A tryptophan on a β-strand, grouped with a tyrosine and a phenylalanine, gave this site on a bacterial cupin-type protein its aromatic character. Around the rings lay loops rich in glycine and glutamate. The binder was a nanobody, and in each trial a script edited the best design so far, the incumbent. Nothing was measured in a laboratory: the structures and the outcomes were all computed predictions.

Target sequence: MSNVMAPCKTHVDTTDYEPFNGFEAVLEGDPDAKVAWLRTESGGEGVLYTGMFTAEPSTFRYVFGGDESFHVLDGDLDIAVDGGDTVTLAPGDIASFPKGATSTWALRAPLRKFFVISG

Starting nanobody: QVQLVETGGGLVQAGGSLRLSCAASGRPIGIYDVAWFRQAPGTEREFVALINRFGRTKYADSVKGRFVISRDNDKNMAYLQMNSLKSEDTAIYYCGATLLVDYGRIADPGEYDYWGQGTQVTVSS

Modelled complex:
Amino acid sequence: MSNVMAPCKTHVDTTDYEPFNGFEAVLEGDPDAKVAWLRTESGGEGVLYTGMFTAEPSTFRYVFGGDESFHVLDGDLDIAVDGGDTVTLAPGDIASFPKGATSTWALRAPLRKFFVISG
Amino acid sequence: QVQLVETGGGLVQAGGSLRLSCAASGRPIGIYDVAWFRQAPGTEREFVALINRFGRTKYADSVKGRFVISRDNDKNMAYLQMNSLKSEDTAIYYCGATLLVDYGRIADPGEYDYWGQGTQVTVSS
Repeated sequence: MSNVMAPCKTHVDTTDYEPFNGFEAVLEGDPDAKVAWLRTESGGEGVLYTGMFTAEPSTFRYVFGGDESFHVLDGDLDIAVDGGDTVTLAPGDIASFPKGATSTWALRAPLRKFFVISG
Repeated sequence: QVQLVETGGGLVQAGGSLRLSCAASGRPIGIYDVAWFRQAPGTEREFVALINRFGRTKYADSVKGRFVISRDNDKNMAYLQMNSLKSEDTAIYYCGATLLVDYGRIADPGEYDYWGQGTQVTVSS
């Protein structure tokens, strides 16, 4: 009988990255994107992914598959939401985007962020 | 918006191998979680394997160790490599896709928004 998922822990300096290539399109540069997972399954209903994400200066199209919130630890970027606002982000910023939004990310510096996707 | 077409089905002897392909068009496959399901006559669609948009995989117990799901986003394709085939693997195989799958419901066909027409796999003894 399964009770609850075990707690888990990581650190912002983790090295457990693996390649990520789930972009709708790469428009400029090479993101060389990587993800280091903390959690990939909800303990309840719905979608839950959490972890660290890195990418190199580039421009890419990204579809938010769930509600995504993240904290920028390093980076300098714009996220332009189709039909909506452009959000400019720097280290320390926390932003949130809704499931289904389509967007263009323009990274001017290497990005490192902690993210939570739920839905 | 995305259209999915399965290919690679056919007749194969028990113990043999077959590779199914799921070709996407309209939208890049890379934005979707992709799963394979199968359906034998008189049964409901049964979960086979999942590869999420981040590259993580899950398998039904009945195929674990024998089937391998993969994706090639540059070619807009997902694949199911089926090894050590058994007669109970005979079914129509479907690829399904959604933006992000709820892992509590990976085996629920209703969790997937888009489907192909299916490809028949027949395993003879």

With each chain numbered sequentially, rather than by an antibody scheme, the starting model looked like this. In the nanobody's CDR1 loop, R27, P28 and I31 gathered around target E24. In CDR2, F54 rested against the target's aromatic group of W37, Y49 and F20. In CDR3, L99 and L100 covered a patch formed by target V47, Y49, V63 and G65, while D102 and Y103 met the target loop running from E41 to G46.

Trial 1 combined F54I, D102S and Y103I, and was predicted to be severely damaging. The edits removed the ring that lay among the target's aromatics, the aspartate that hydrogen-bonded to the backbone of target G46, and the tyrosine beside target E41. The variant could not be placed reliably, so its contacts were unknown, and no single edit could be blamed.

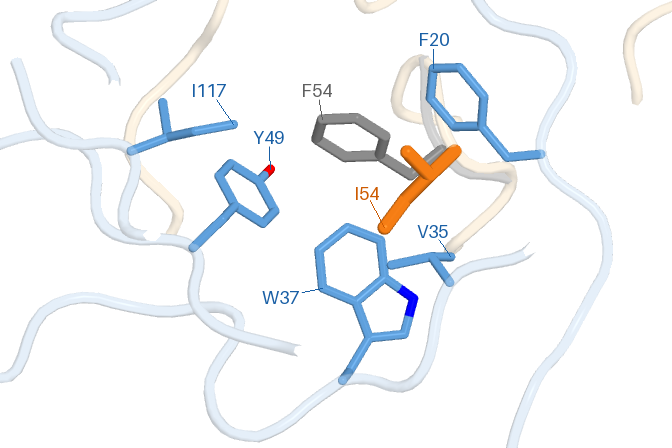
F54I laid onto the earlier design's pose, with the old side chain in gray, the new one in orange, and target residues including F20, W37 and Y49 in blue. Only one of the repeated predictions is pictured each time, with dashes for its possible hydrogen bonds; the discussion ignores those that don't recur across predictions.

L100T, in trial 2, was predicted to be damaging. The leucine had sat against target V47, Y49 and G65, whereas the threonine variant gave no dependable pose. Threonine is shorter and branches close to the backbone, so it may have lacked the reach to cover this largely nonpolar patch.

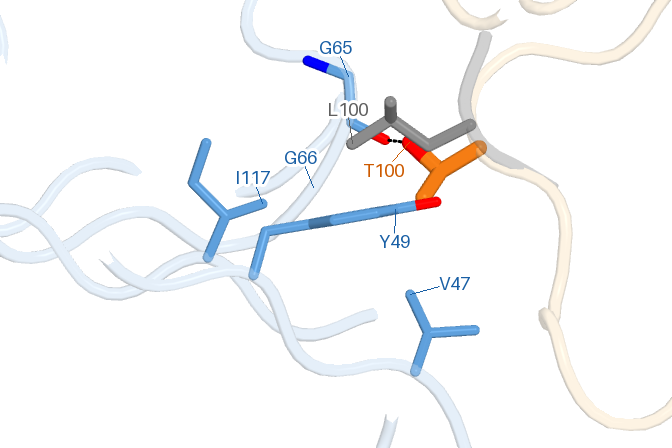
L100T beside target V47, Y49 and G65.

Trial 3 made the CDR1 edit G30S, which was predicted to be advantageous. Glycine had only grazed target G22, but serine formed a hydrogen bond to the backbone of target F23. A small hydroxyl suits exposed backbone because it offers a polar partner with little bulk, and replacing glycine may also have steadied the loop. G30S was carried forward.

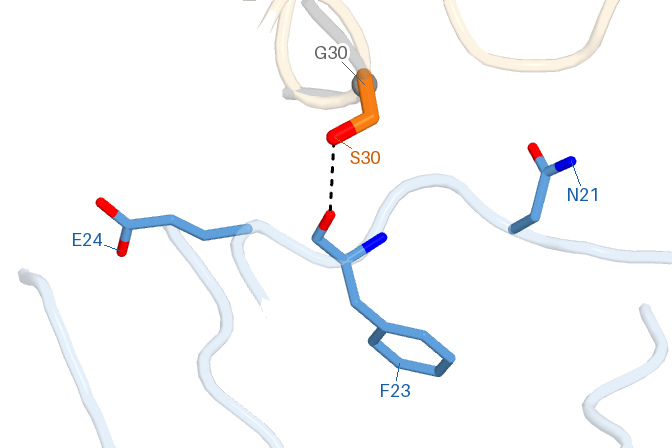
G30S near target N21, F23 and E24.

In trial 4, the prediction for L100H was damaging. Histidine kept the leucine's contacts with target V47 and G65, reached target K99 and hydrogen-bonded to the G65 backbone, while binder Y103 gained a bond to target Y49. However, binder I31, L99 and D102 lost their packing against target V63, G65 and G46, respectively. Fitting the ring in appeared to cost these neighbors more than it returned.

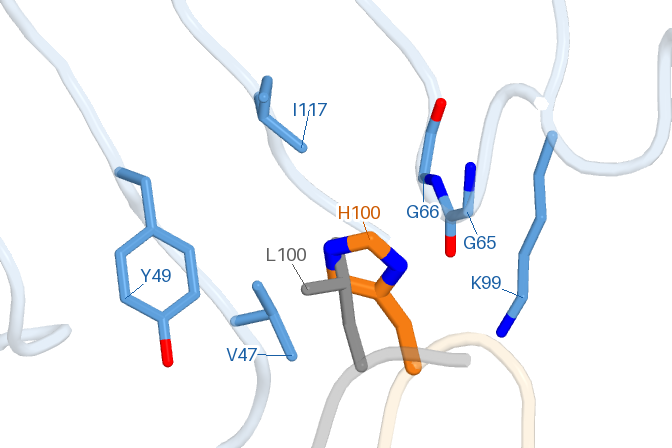
L100H among target V47, Y49, G65 and K99.

Trial 5 reversed a charge with D102R and was predicted to be tolerated, with essentially no change. Arginine gave up the aspartate's hydrogen bond to the backbone of target G46 and lay along target E45 and G46. A positive charge near an acidic loop might have offset the lost bond, although no salt bridge formed. The incumbent kept D102.

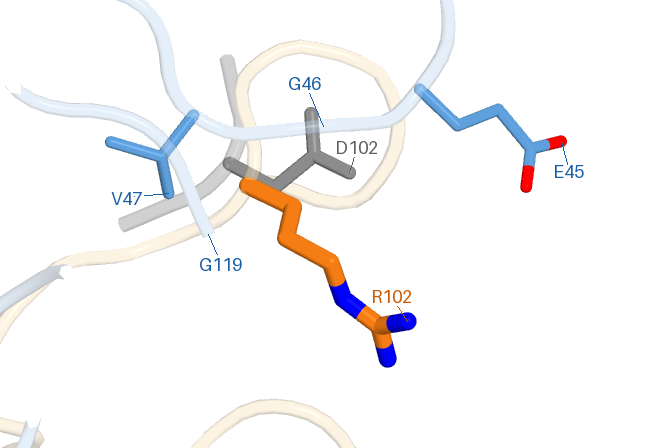
D102R alongside target E45, G46 and V47.

S30K came in trial 6 and was predicted to be damaging. Lysine preserved the bond to the backbone of target F23 and added one to target N21. Elsewhere, binder R56 lost its salt bridge to target E18, and the framework's N73 lost its own bond to N21. The long, charged side chain may have unsettled surroundings that serine fitted easily.

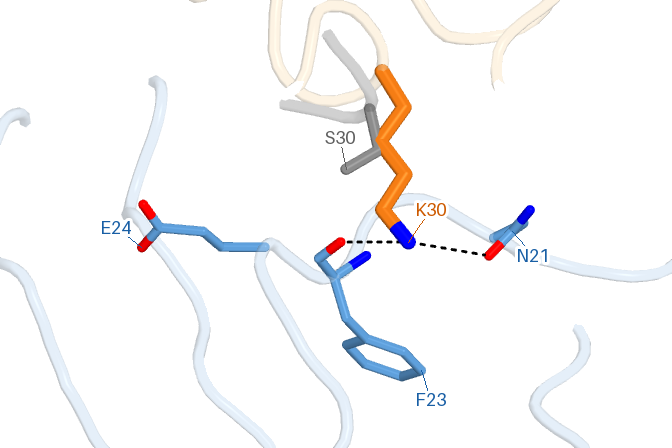
S30K with target N21, F23 and E24.

Trial 7 introduced P28S, an edit predicted to be advantageous. Proline had pressed against target E24, serine hardly reached it, and the hydrogen bond from binder N73 to target N21 disappeared. These contacts did not explain the gain, though release from proline's rigid backbone may have let CDR1 settle more comfortably. P28S joined G30S in the incumbent.

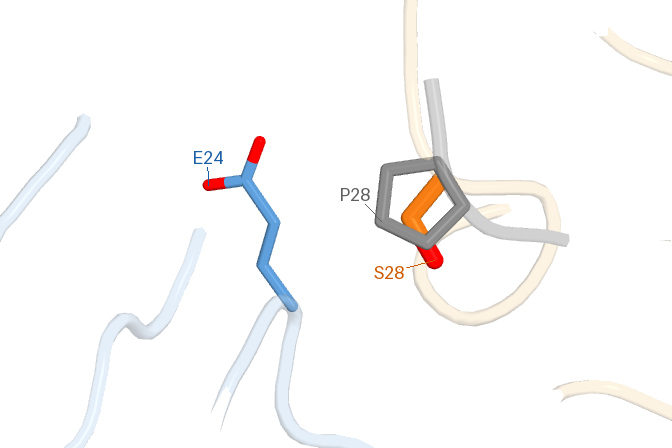
P28S next to target E24.

Trial 8 applied D102R to this updated incumbent, where it was predicted to be damaging. Arginine again lost the backbone bond to target G46, this time lying against G46 and V47 rather than the acidic E45. New contacts from binder R56 to target T40, and from binder Y103 to target S42 and G46, evidently did not compensate. The arginine's charge may have lacked a partner.

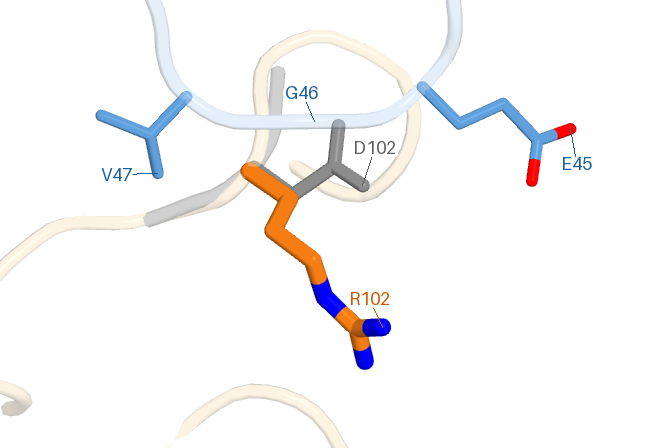
D102R and the target segment E45, G46 and V47.

The S28E edit of trial 9 was predicted to be damaging. Glutamate made fuller contact with target E24 than serine had, but that brought one acidic side chain up against another. Repulsion was the likely cost, showing why closer contact need not mean a better interface.

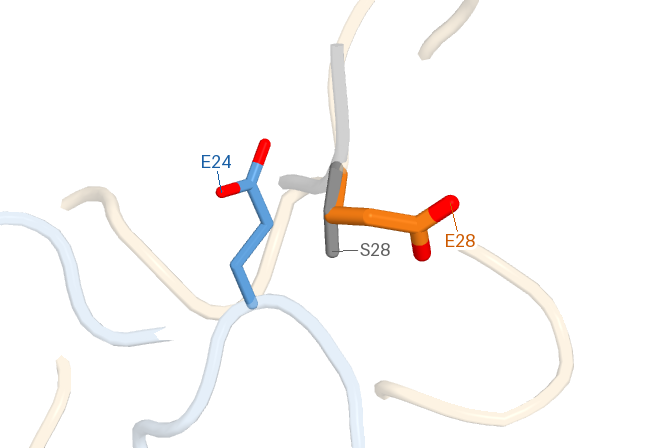
S28E beside target E24.

Trial 10 paired F54M with V101A, and the predicted effect was heavily damaging. Binder F54 had nestled against target F20, W37 and Y49, while V101 had only brushed target V47. No trustworthy pose emerged afterward. Methionine is hydrophobic but flexible and has no flat face to offer neighboring rings, which made F54M the likelier culprit, although it was not isolated.

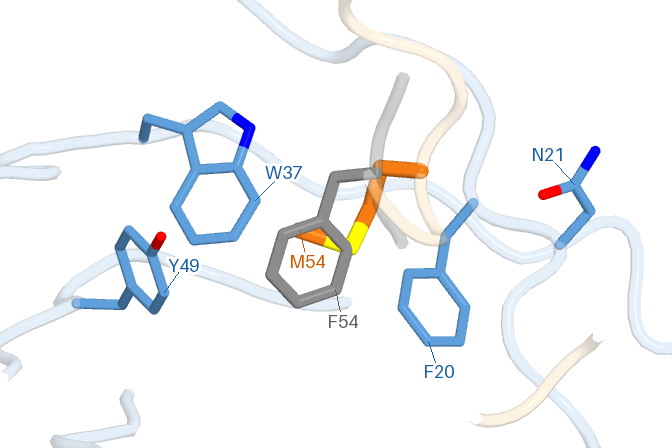
F54M among target F20, W37 and Y49.

Together, L99E, D102K and A107S were predicted to be strongly damaging in trial 11. Leucine's packing against target G65 gave way to a glutamate that merely skimmed target G65 and K99. Lysine lost the aspartate's hold on target G46, and binder position 107 had no lasting contact before or after. Polar links appeared elsewhere, including a salt bridge from binder R105 to target E45, but the new charges had no firm partners. Drawing unpaired charges out of water is costly and could account for the result.

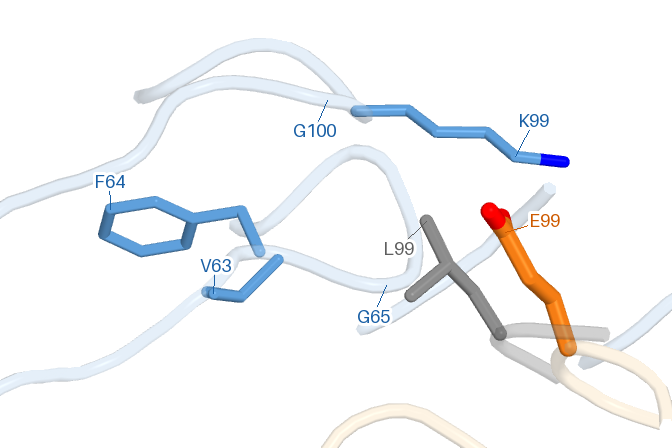
L99E near target V63, G65 and K99.

Trial 12 brought R56K and V101S, a pair predicted to be damaging. In this incumbent, R56 had only light contact with target E18, W37 and T40, and lysine formed a salt bridge with E18. Serine, like valine, scarcely met target V47, while binder L99 came away from target G65. A loosening of CDR3 may have outweighed the salt bridge, but the edits' effects could not be separated.

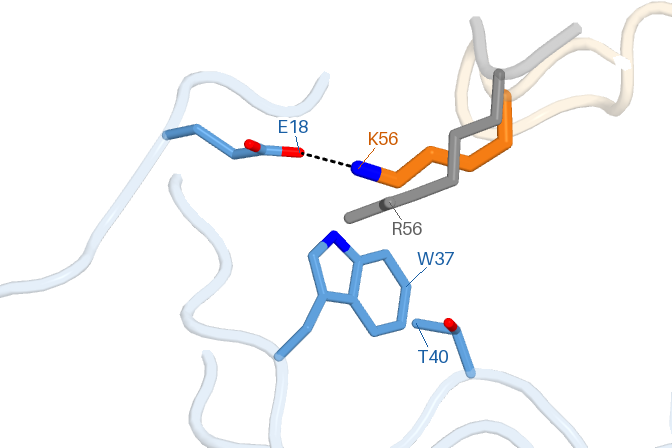
R56K with target E18, W37 and T40.

In trial 13, Y103N and D108N were predicted to be advantageous. The tyrosine had simply leaned on target E41. Asparagine kept that contact and hydrogen-bonded to target Y49 and the backbone of target T40, as suits a compact amide able to both donate and accept. Binder position 108 made no persistent contact in either form, so Y103N offered the more visible explanation, though removing a negative charge might also have helped. Both edits entered the incumbent.

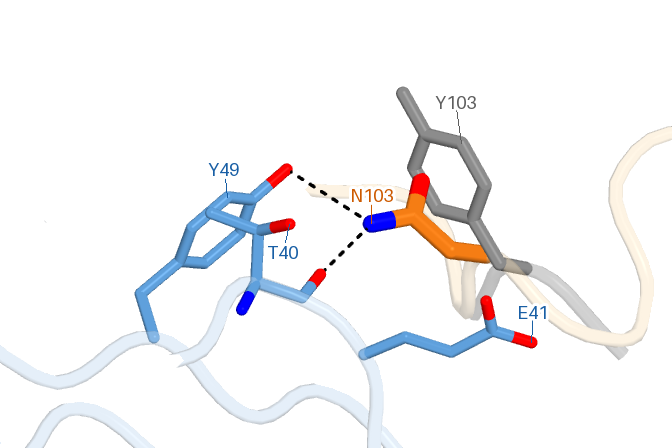
Y103N among target T40, E41 and Y49.

F54V with D102E, in trial 14, was predicted to be severely damaging. Valine was probably too small to span target F20, W37 and Y49 as phenylalanine had. Glutamate kept the aspartate's charge, but its extra length could have disturbed the bond to the backbone of target G46. With no reliable pose for the variant, both explanations remained conjecture.

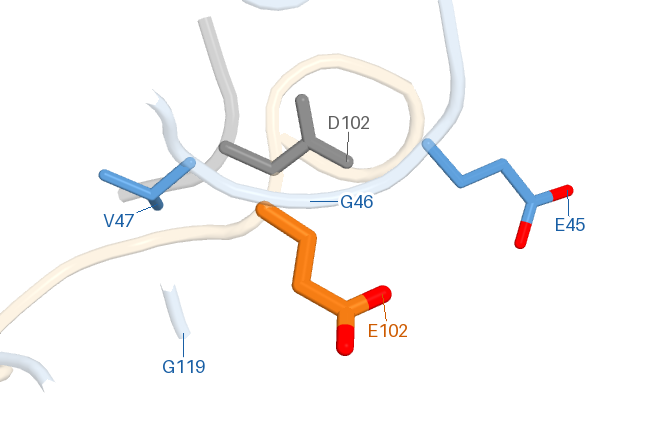
D102E beside target E45, G46 and V47.

Trial 15 combined L99E, L100H and D102R, and the set was predicted to be advantageous. The nanobody shifted on the target. Binder E99 traded the leucine's contact with target G65 for a salt bridge to target K99. H100 stayed against target V47 and Y49 and added a hydrogen bond to Y49, which leucine's side chain cannot make. R102 left target G46 to form a salt bridge with target E41 and hydrogen bonds to the backbone of S42 and G44.

CDR1 moved too: binder S28 and S30 settled against target E24, S30 released the backbone of target F23, and I31 reached target G65. Each of these edits had appeared earlier in a variant that failed to improve. Here, on an incumbent carrying N103 and N108, they seemed to support a pose in which each polar group found a partner. All three were carried forward.

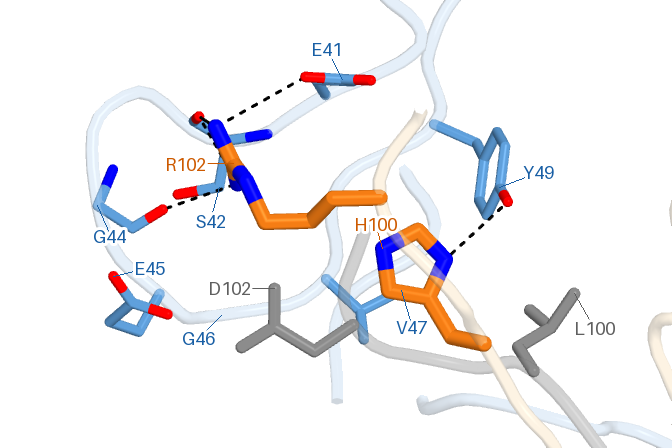
L100H and D102R with target E41, S42, G44, V47 and Y49.

For trial 16, I31R and F54L, the prediction was strongly damaging. Binder I31 had lain against target V63 and G65. F54 had contacted target F20, W37, Y49 and I117, with a backbone hydrogen bond to target N21. The variant's placement was too uncertain to read. A charge on a nonpolar patch, the loss of the aromatic ring, or both could have been responsible.

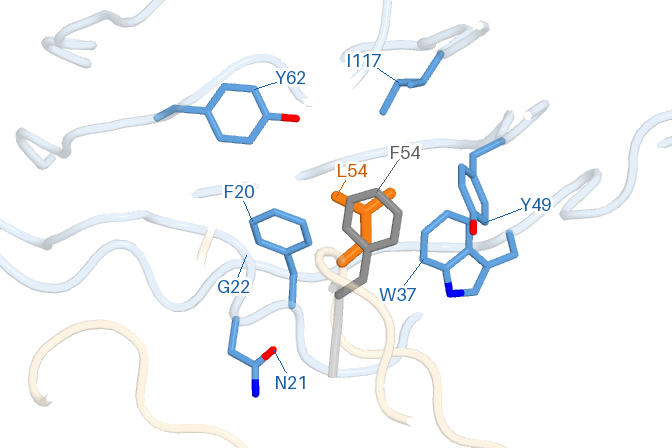
F54L among target F20, W37, Y49 and I117.

S30N alone, in trial 17, was predicted to be severely damaging. Serine had been tucked against target E24, and the asparagine variant yielded no credible pose. Taken with the earlier lysine result, this suggested that position 30 had little room for anything larger than serine, even another polar residue.

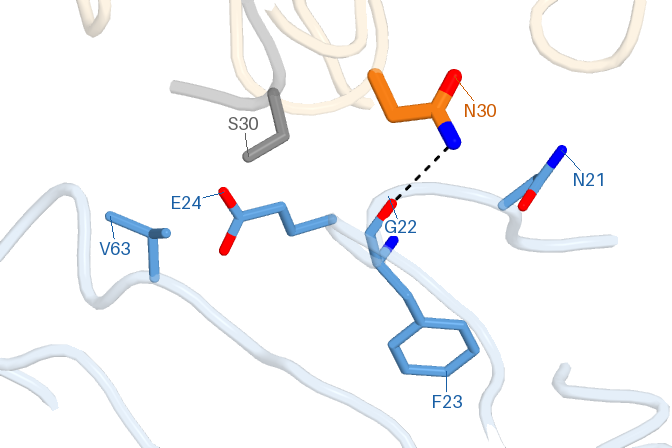
S30N near target G22, F23 and E24.

Trial 18 restored the original leucine with H100L and was predicted to be heavily damaging. Leucine covered target V47, Y49 and G65, but the hydrogen bond to Y49 vanished and the pose moved. Earlier contacts returned, from binder R27 to target E24 and from S30 to target F23, while binder R53 lost its bond to target Y62. Leucine had been preferred in trial 4, so histidine's value apparently depended on its company, perhaps because it held the pose that suited binder E99 and R102.

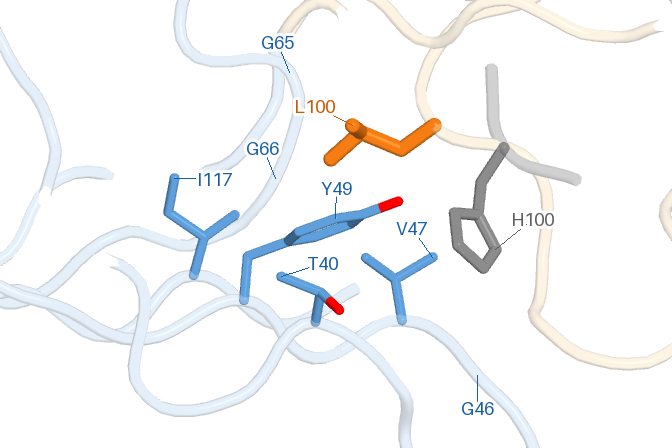
H100L beside target V47, Y49 and G65.

The best design overall was the one from trial 15, carrying P28S, G30S, L99E, L100H, D102R, Y103N and D108N. It was predicted to be far better than the starting nanobody, and its interface was modelled with confidence.

Final nanobody: QVQLVETGGGLVQAGGSLRLSCAASGRSISIYDVAWFRQAPGTEREFVALINRFGRTKYADSVKGRFVISRDNDKNMAYLQMNSLKSEDTAIYYCGATEHVRNGRIANPGEYDYWGQGTQVTVSS

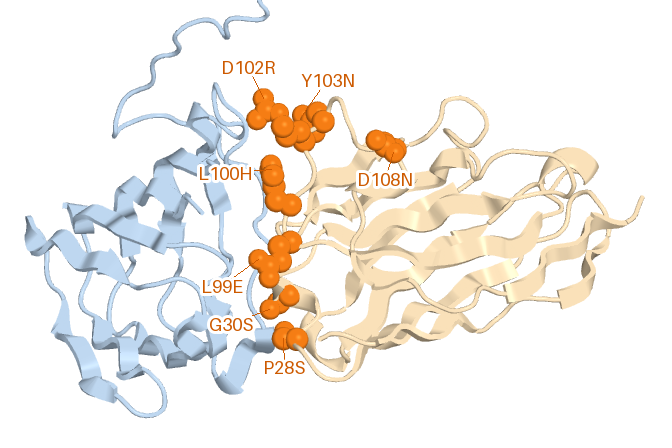
The whole final complex, with the target in pale blue, the binder in pale orange and the side chains that differ from the start as orange spheres.

Against this target, the predictions favored an aromatic anchor surrounded by well-partnered polar groups. The anchor was binder F54, set against target F20, W37, Y49 and I117. Every variant with a nonaromatic replacement fared far worse, although each carried other edits too. In CDR1, the predictions favored small serines at 28 and 30 beside target E24, with hydrophobic I31 retained over target V63 and G65. An acid at 28 and a larger side chain at 30 were choices to avoid.

In CDR3, the favored side chains came as a set: an acid at 99 for target K99, histidine at 100 for target V47 and Y49, and arginine at 102 with asparagine at 103 for the loop around target E41. Binder R56 and R105 added salt bridges to target E18 and E45. The predictions argued against installing histidine 100 or arginine 102 alone, or taking the histidine out of the finished set, and favored new charges only where the pose gave them a partner.